The target is the bacterial S23 ribosomal protein, or possibly one domain of it: MANGWKDLVSGSDSGSGRNTNTNTITSTSTSNTTNTKIKKTEDLEVFKMAHRLTLELYKLTGKFPKSEKFALVSQIRRASSSICSNLMEGSHRHSSKEFRQFVGIANGSVGELKYHLLLAKDLGYLDESKYVELIEKVNQISKMLRSLSSSLLQRSRKGK

The starting design is an 82-residue minibinder: DDDDEEEEIAELREAAKFLKKELKEAKAEFRQAVRSFNRKMRKGDGSEAELEQAAQRLVNMKRAIHILLFVLRVTLLFLAAQ

The site is largely helical. Target Phe47, His51, Leu55, Tyr58 and Met88 offer aromatic and nonpolar surface, flanked by the basic Arg52, Lys69, Arg77 and Arg78, and the binder lays two helices against it. Both chains have a Phe70, the target's lying in a loop. All structures and binding outcomes here are computed, and none is measured. Each step makes replacements in the template, meaning the best binder so far.

The first step introduces E8D and R57S, and the variant is predicted to associate about as readily as the template. On helix 1, the shorter Asp8 keeps the salt bridge that Glu8 makes with target Arg52, so either acid seems to serve. Binder position 57 has no stable contact before or after. The template is unchanged.

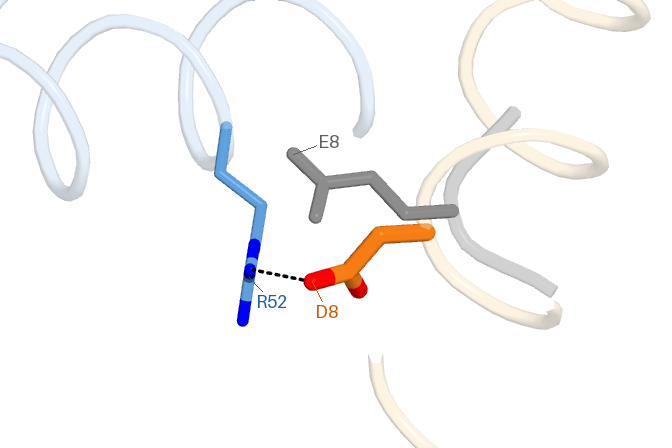
E8D beside target Arg52, with the old side chain in gray, the new one in orange and the target in blue. Throughout, dashed lines are the polar contacts of just the one model drawn; a bond that most other predictions lack is treated as absent in the text.

For R57M with F70Y, the predicted binding verdict is unfavorable. Binder Phe70, on helix 2, rests against target Cys84, Ser85 and Met88, whereas tyrosine retains only Ser85. Its hydroxyl may suit this mostly nonpolar patch poorly. Met57 reaches target Phe70, but the pair is not kept.

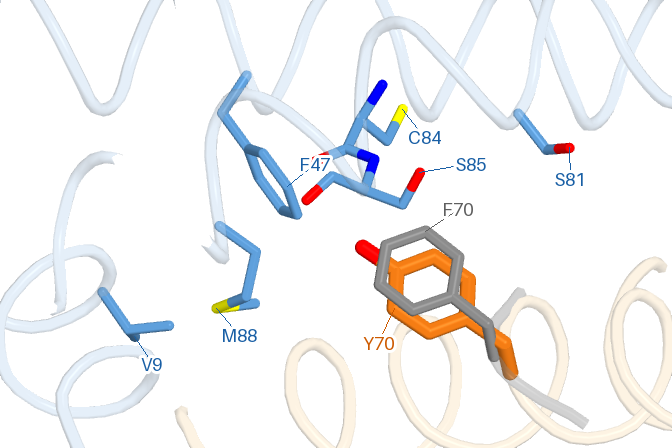
F70Y among target Phe47, Ser81, Cys84, Ser85 and Met88.

The M41L and I67T variant is expected to bind about as strongly as the template, which stays. Binder position 41 lies outside the interface. Ile67 leans on target Arg78, while the smaller Thr67 only grazes target Tyr58, Arg77 and Ser81, suggesting that the isoleucine contact is dispensable.

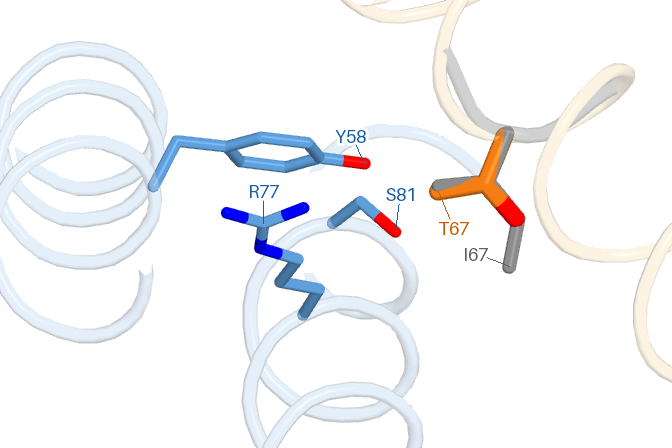
I67T near target Tyr58, Arg77 and Ser81, with the old binder overlaid on the new pose.

With F70A and V71A, the binder is predicted to associate far less readily, and the template stands. No reliable pose emerges. The alanines remove both the ring that covers target Cys84, Ser85 and Met88 and the valine that meets target Thr54. This probably hollows out the nonpolar center of the interface, although the two losses cannot be separated.

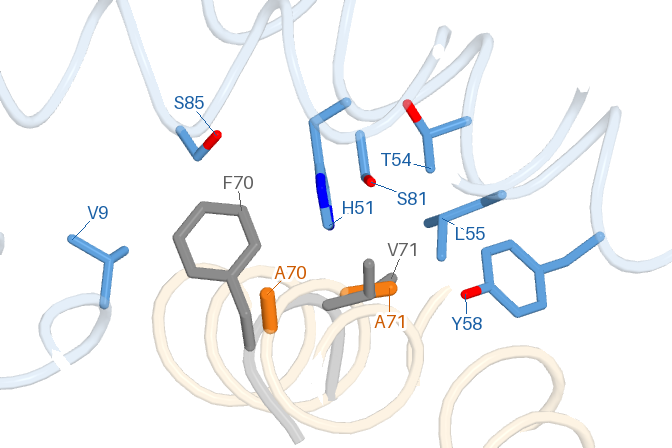
F70A and V71A, placed on the earlier pose, near target His51, Thr54, Tyr58, Ser81 and Ser85.

Turning to E29Q with F70L, the computed verdict is unfavorable, and neither is adopted. Binder Gln29 reduces a salt bridge with target Lys69 to a hydrogen bond, and Leu70 merely brushes target Ser85. Tyrosine, alanine and leucine at binder position 70 all accompany poorer predictions, which implicates the loss of phenylalanine, though each comes with another replacement.

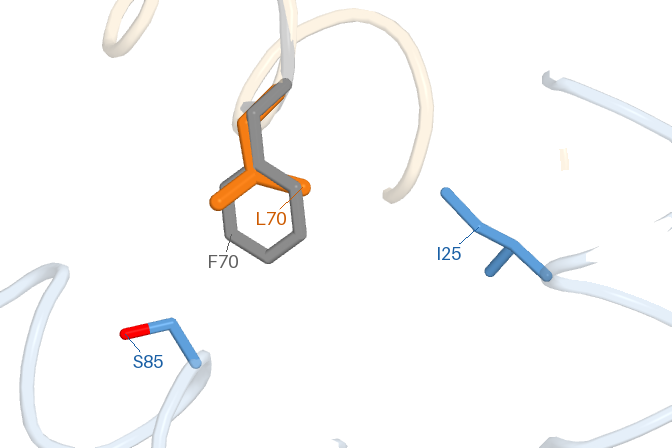
F70L near target Ile25 and Ser85, with the old binder overlaid on the new pose.

The I67T and L68I variant is predicted to bind about as strongly as the template, which is retained. Binder Thr67 again trades target Arg78 for glancing contacts. Ile68 lies against target Tyr58 as Leu68 does, so this exchange of nonpolar isomers appears tolerated.

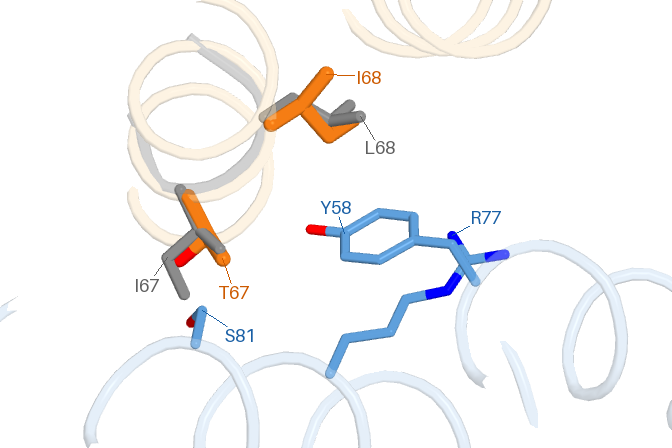
I67T and L68I near target Tyr58, Arg77 and Ser81, with the old binder overlaid on the new pose.

After E29A and R63K, modelled association is about the same, and the template holds. Binder Ala29 gives up the salt bridge to target Lys69. Lys63 loses the contact with target Arg78, where Arg63 both packs and brings two positive charges together. Relief of repulsion may offset the lost bridge, or neither may matter much.

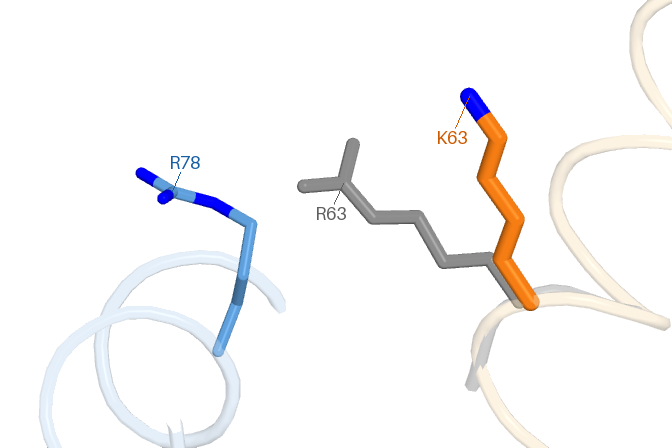
R63K beside target Arg78.

For R73L with F78N, the predicted verdict is unfavorable, and the pair is dropped. Binder Phe78 lies across target Phe47, Lys48 and His51, but the small, polar asparagine scarcely reaches His51. Losing this cover plausibly outweighs the new contacts of binder Leu73 with target Trp5 and binder Glu11 with target Arg52.

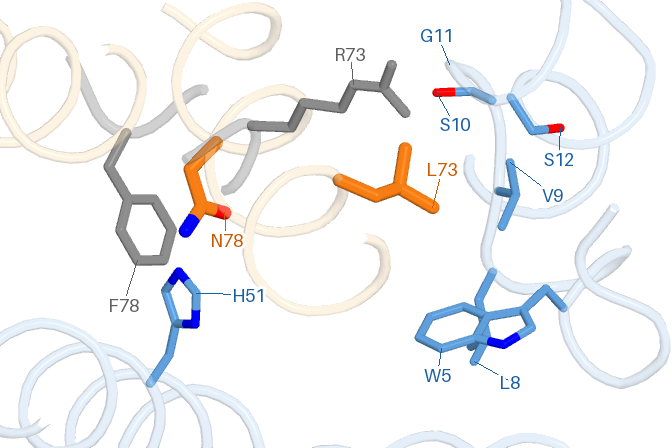
R73L and F78N with target Trp5, Leu8, Val9 and His51.

The L51K and L77M variant is predicted to bind more strongly and becomes the template. Binder position 51 stays clear of the target. Unlike Leu77, the longer, flexible Met77 settles against target Gly4, Trp5 and Leu8. As the pose shifts, binder Val74 also reaches Leu8, Glu11 pairs with target Arg52, and Met61 leaves target Phe70. The added nonpolar contact may explain the gain, but methionine is not tested alone.

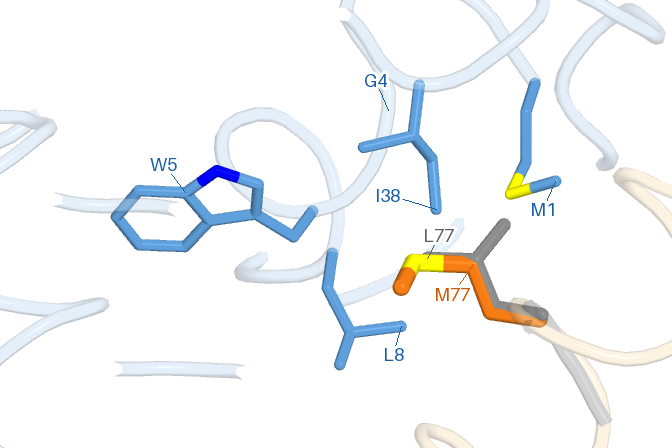
L77M near target Gly4, Trp5 and Leu8, with the old binder overlaid on the new pose.

Combining F30Y, E52N, I67T and L68T gives a binder predicted to associate more readily, and all are carried forward. Where Leu68 only packs against target Tyr58, Thr68 adds hydrogen bonding, including a backbone interaction. Binder Thr67 now rests on target Arg77 in place of Arg78, Asn52 grazes target Trp5, and Tyr30 makes no lasting contact.

In the shifted pose, binder Met61 and Ala64 meet target Phe70 and Val71 reaches target Tyr58, while the recent contacts of Val74 with target Leu8 and Met77 with target Trp5 disappear. Threonine offers both a hydroxyl and a methyl group, suiting a partner that is polar and aromatic, so Thr68 is an attractive but unproven explanation.

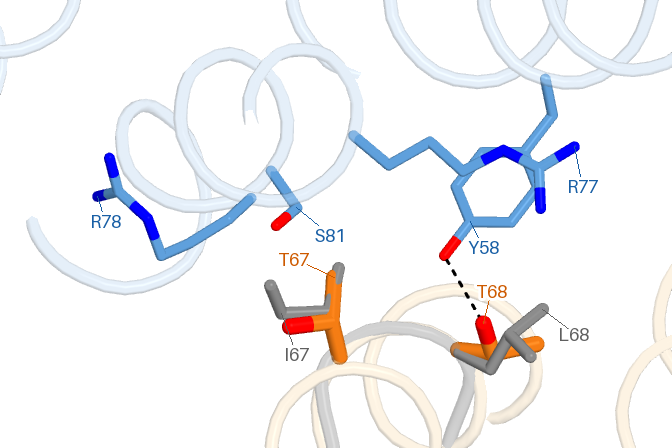
I67T and L68T near target Tyr58, Arg77, Arg78 and Ser81, with the old binder overlaid on the new pose.

For V59K with N60D, the computed verdict is neutral, leaving the template in place. Binder Val59 touches target Leu8 and Asn60 skims target Phe70. Their charged successors do neither, so these contacts appear peripheral.

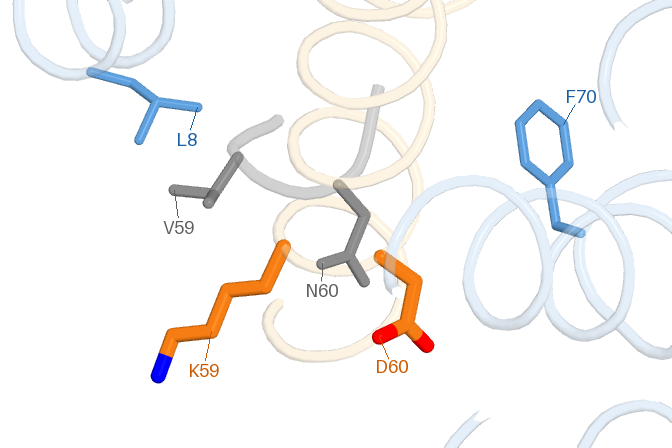
V59K and N60D with target Leu8 and Phe70.

The E22F and R63Q variant is expected to bind more strongly and is the new template. Binder Phe22 abandons the glutamate's salt bridge with target Arg77 and packs against target Lys69, whose hydrocarbon stem can accommodate a ring. Arg63 has no stable contact in the preceding template, whereas the neutral Gln63 lies against target Arg78 without charge repulsion. Binder Ala26 and Asn60 also close on target Phe70. Either replacement could underlie the gain.

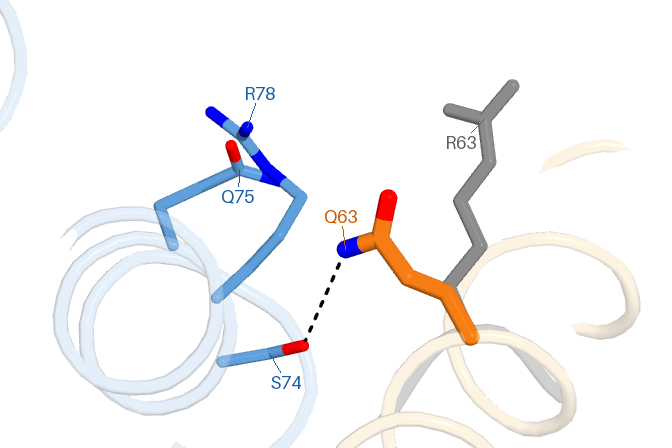
R63Q near target Ser74, Gln75 and Arg78, with the old binder overlaid on the new pose.

With D1Y, E8W, L12I and V71Y, predicted association is far poorer, and the set is rejected. Binder Tyr1 stays free. Trp8 exchanges the salt bridge with target Arg52 for packing from Phe47 to Arg52, and Ile12 moves from the edge of target Leu55 to His51. Val71 fits against target Thr54 and Tyr58, but tyrosine spreads as far as Ser81 and Cys84 and hydrogen bonds to His51. Meanwhile binder Phe22, Ala26 and Glu29 lose their packing on the target's Lys69–Phe70 loop. The bulky rings may lever the binder out of position despite their added contacts.

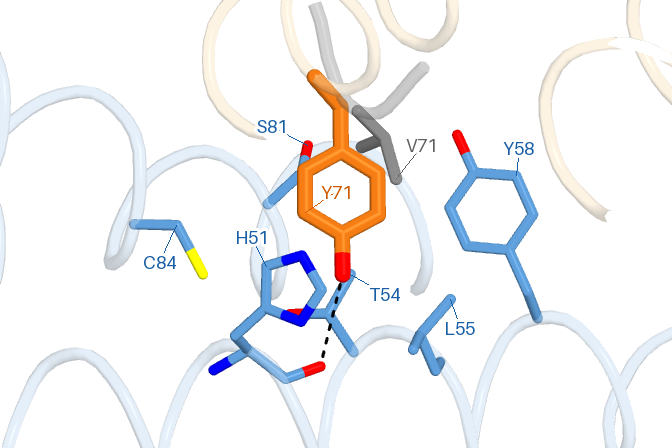
V71Y among target His51, Thr54, Leu55, Tyr58, Ser81 and Cys84.

For D1E, A64V, T67S and T68S, the predicted verdict is strongly unfavorable, and the template stays. Binder Glu1 makes no contact. Ser68 preserves the hydrogen bonds and packing with target Tyr58, so these alone are evidently insufficient. Ser67 loses the packing on target Arg77, and Val64 extends from target Phe70 to Ser74 as binder Ala26 and Asn60 leave Phe70. Crowding by valine or the missing threonine methyl groups could be responsible.

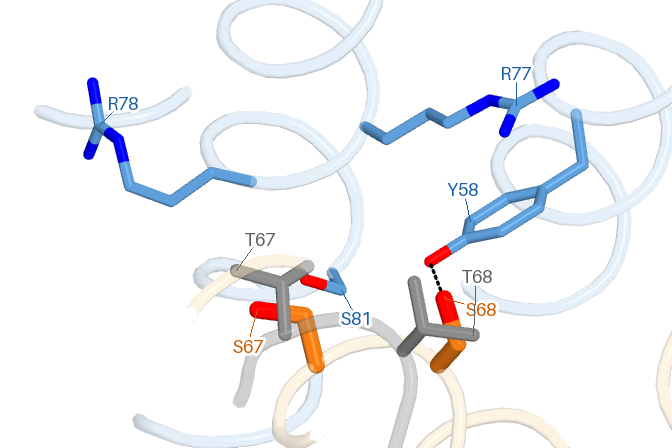
T67S and T68S near target Tyr58, Arg77, Arg78 and Ser81.

The V59K and K62A variant is predicted to bind about as strongly as the template and is not adopted. Neither binder position now engages the target, with the old side chains or the new, which fits the neutral result.

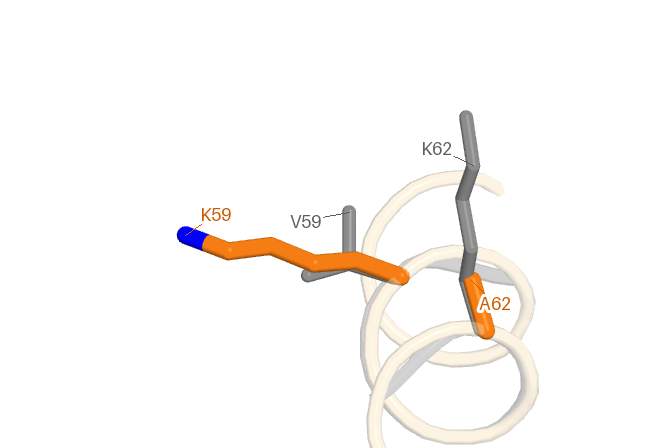
V59K and K62A, with no target residue near enough to show.

With T75Y and A81G, the binder is predicted to associate far less readily, so the template remains. Binder Thr75 hydrogen bonds to target His51, while tyrosine finds no stable contact and may be too long to place its hydroxyl there. Binder position 81 is outside the interface, although glycine could loosen the end of the helix.

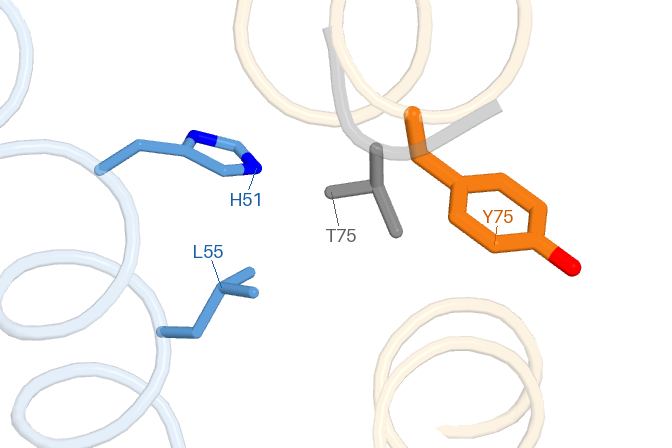
T75Y near target His51 and Leu55.

Looking at D1S, F18D, S36F and M61A, the computed verdict is neutral, and the template is kept. Binder positions 1 and 36 remain free, Asp18 leaves target Tyr58, and Ala61 leaves target Phe70. Binder Ala26 and Glu29 also lose loop contacts. Compensation may come from binder Phe22 reaching target Phe70, Glu25 pairing with target Lys69, and Gln63 hydrogen bonding to target Arg78.

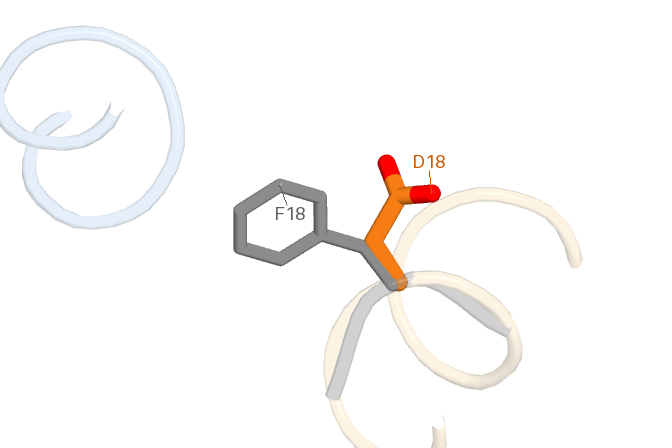
F18D, with the old binder overlaid on the new pose and no target residue near enough to show.

The F18D and F78L variant is expected to bind about as strongly as the template, which again stands. Binder Asp18 releases target Tyr58, and Thr68 loses its backbone hydrogen bond there. Leu78 gives up target Phe47 and Lys48 but still packs on His51, which the earlier asparagine hardly does. Nonpolar contact may thus matter more here than an aromatic ring.

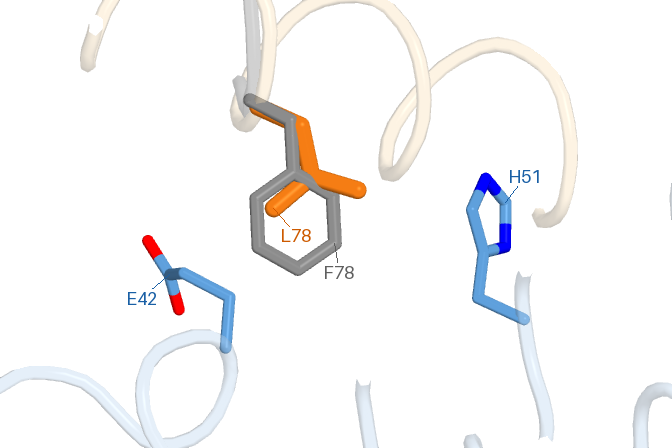
F78L near target Glu42 and His51, with the old binder overlaid on the new pose.

The best design carries E22F, F30Y, L51K, E52N, R63Q, I67T, L68T and L77M. It is predicted to bind far better than the starting design, through a confidently modelled interface.

Its sequence is: DDDDEEEEIAELREAAKFLKKFLKEAKAEYRQAVRSFNRKMRKGDGSEAEKNQAAQRLVNMKQAIHTTLFVLRVTLMFLAAQ

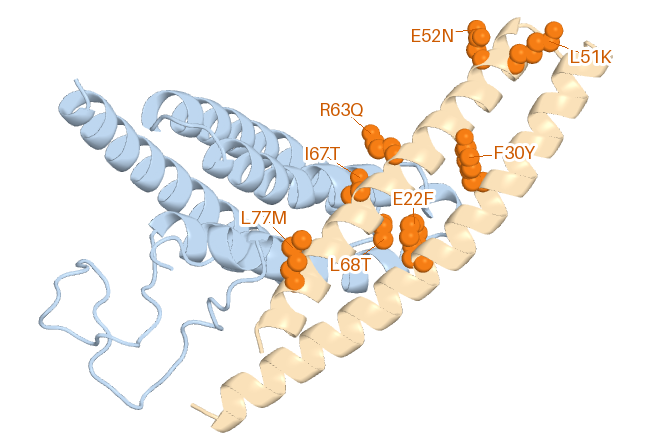
The final complex, with the target in pale blue, the binder in pale orange and the replaced side chains as orange spheres.

Although no replacement is tested alone, the predictions favor a closely fitted core on helix 2. It has phenylalanine at binder position 70 against target Cys84, Ser85 and Met88, and a compact valine at 71 against target Thr54 and Tyr58. Target His51 is best met by a short hydrogen-bonding residue at binder position 75 and nonpolar side chains at 74 and 78. Threonines at 67 and 68 suit target Arg77 and Tyr58.

Around this core, the predictions favor a neutral residue at binder position 63 beside target Arg78 and an acid at 8 facing target Arg52. They also favor enclosing the target's Lys69–Phe70 loop with binder Phe22, Ala26, Asn60 and Ala64, while positions 18, 59 and 62 appear tolerant. The changes to avoid are those that accompany poorer predictions: replacing binder Phe70, putting tyrosine at 71 or 75, putting a small polar residue at 78, and enlarging Ala64 while trimming the threonines at 67 and 68.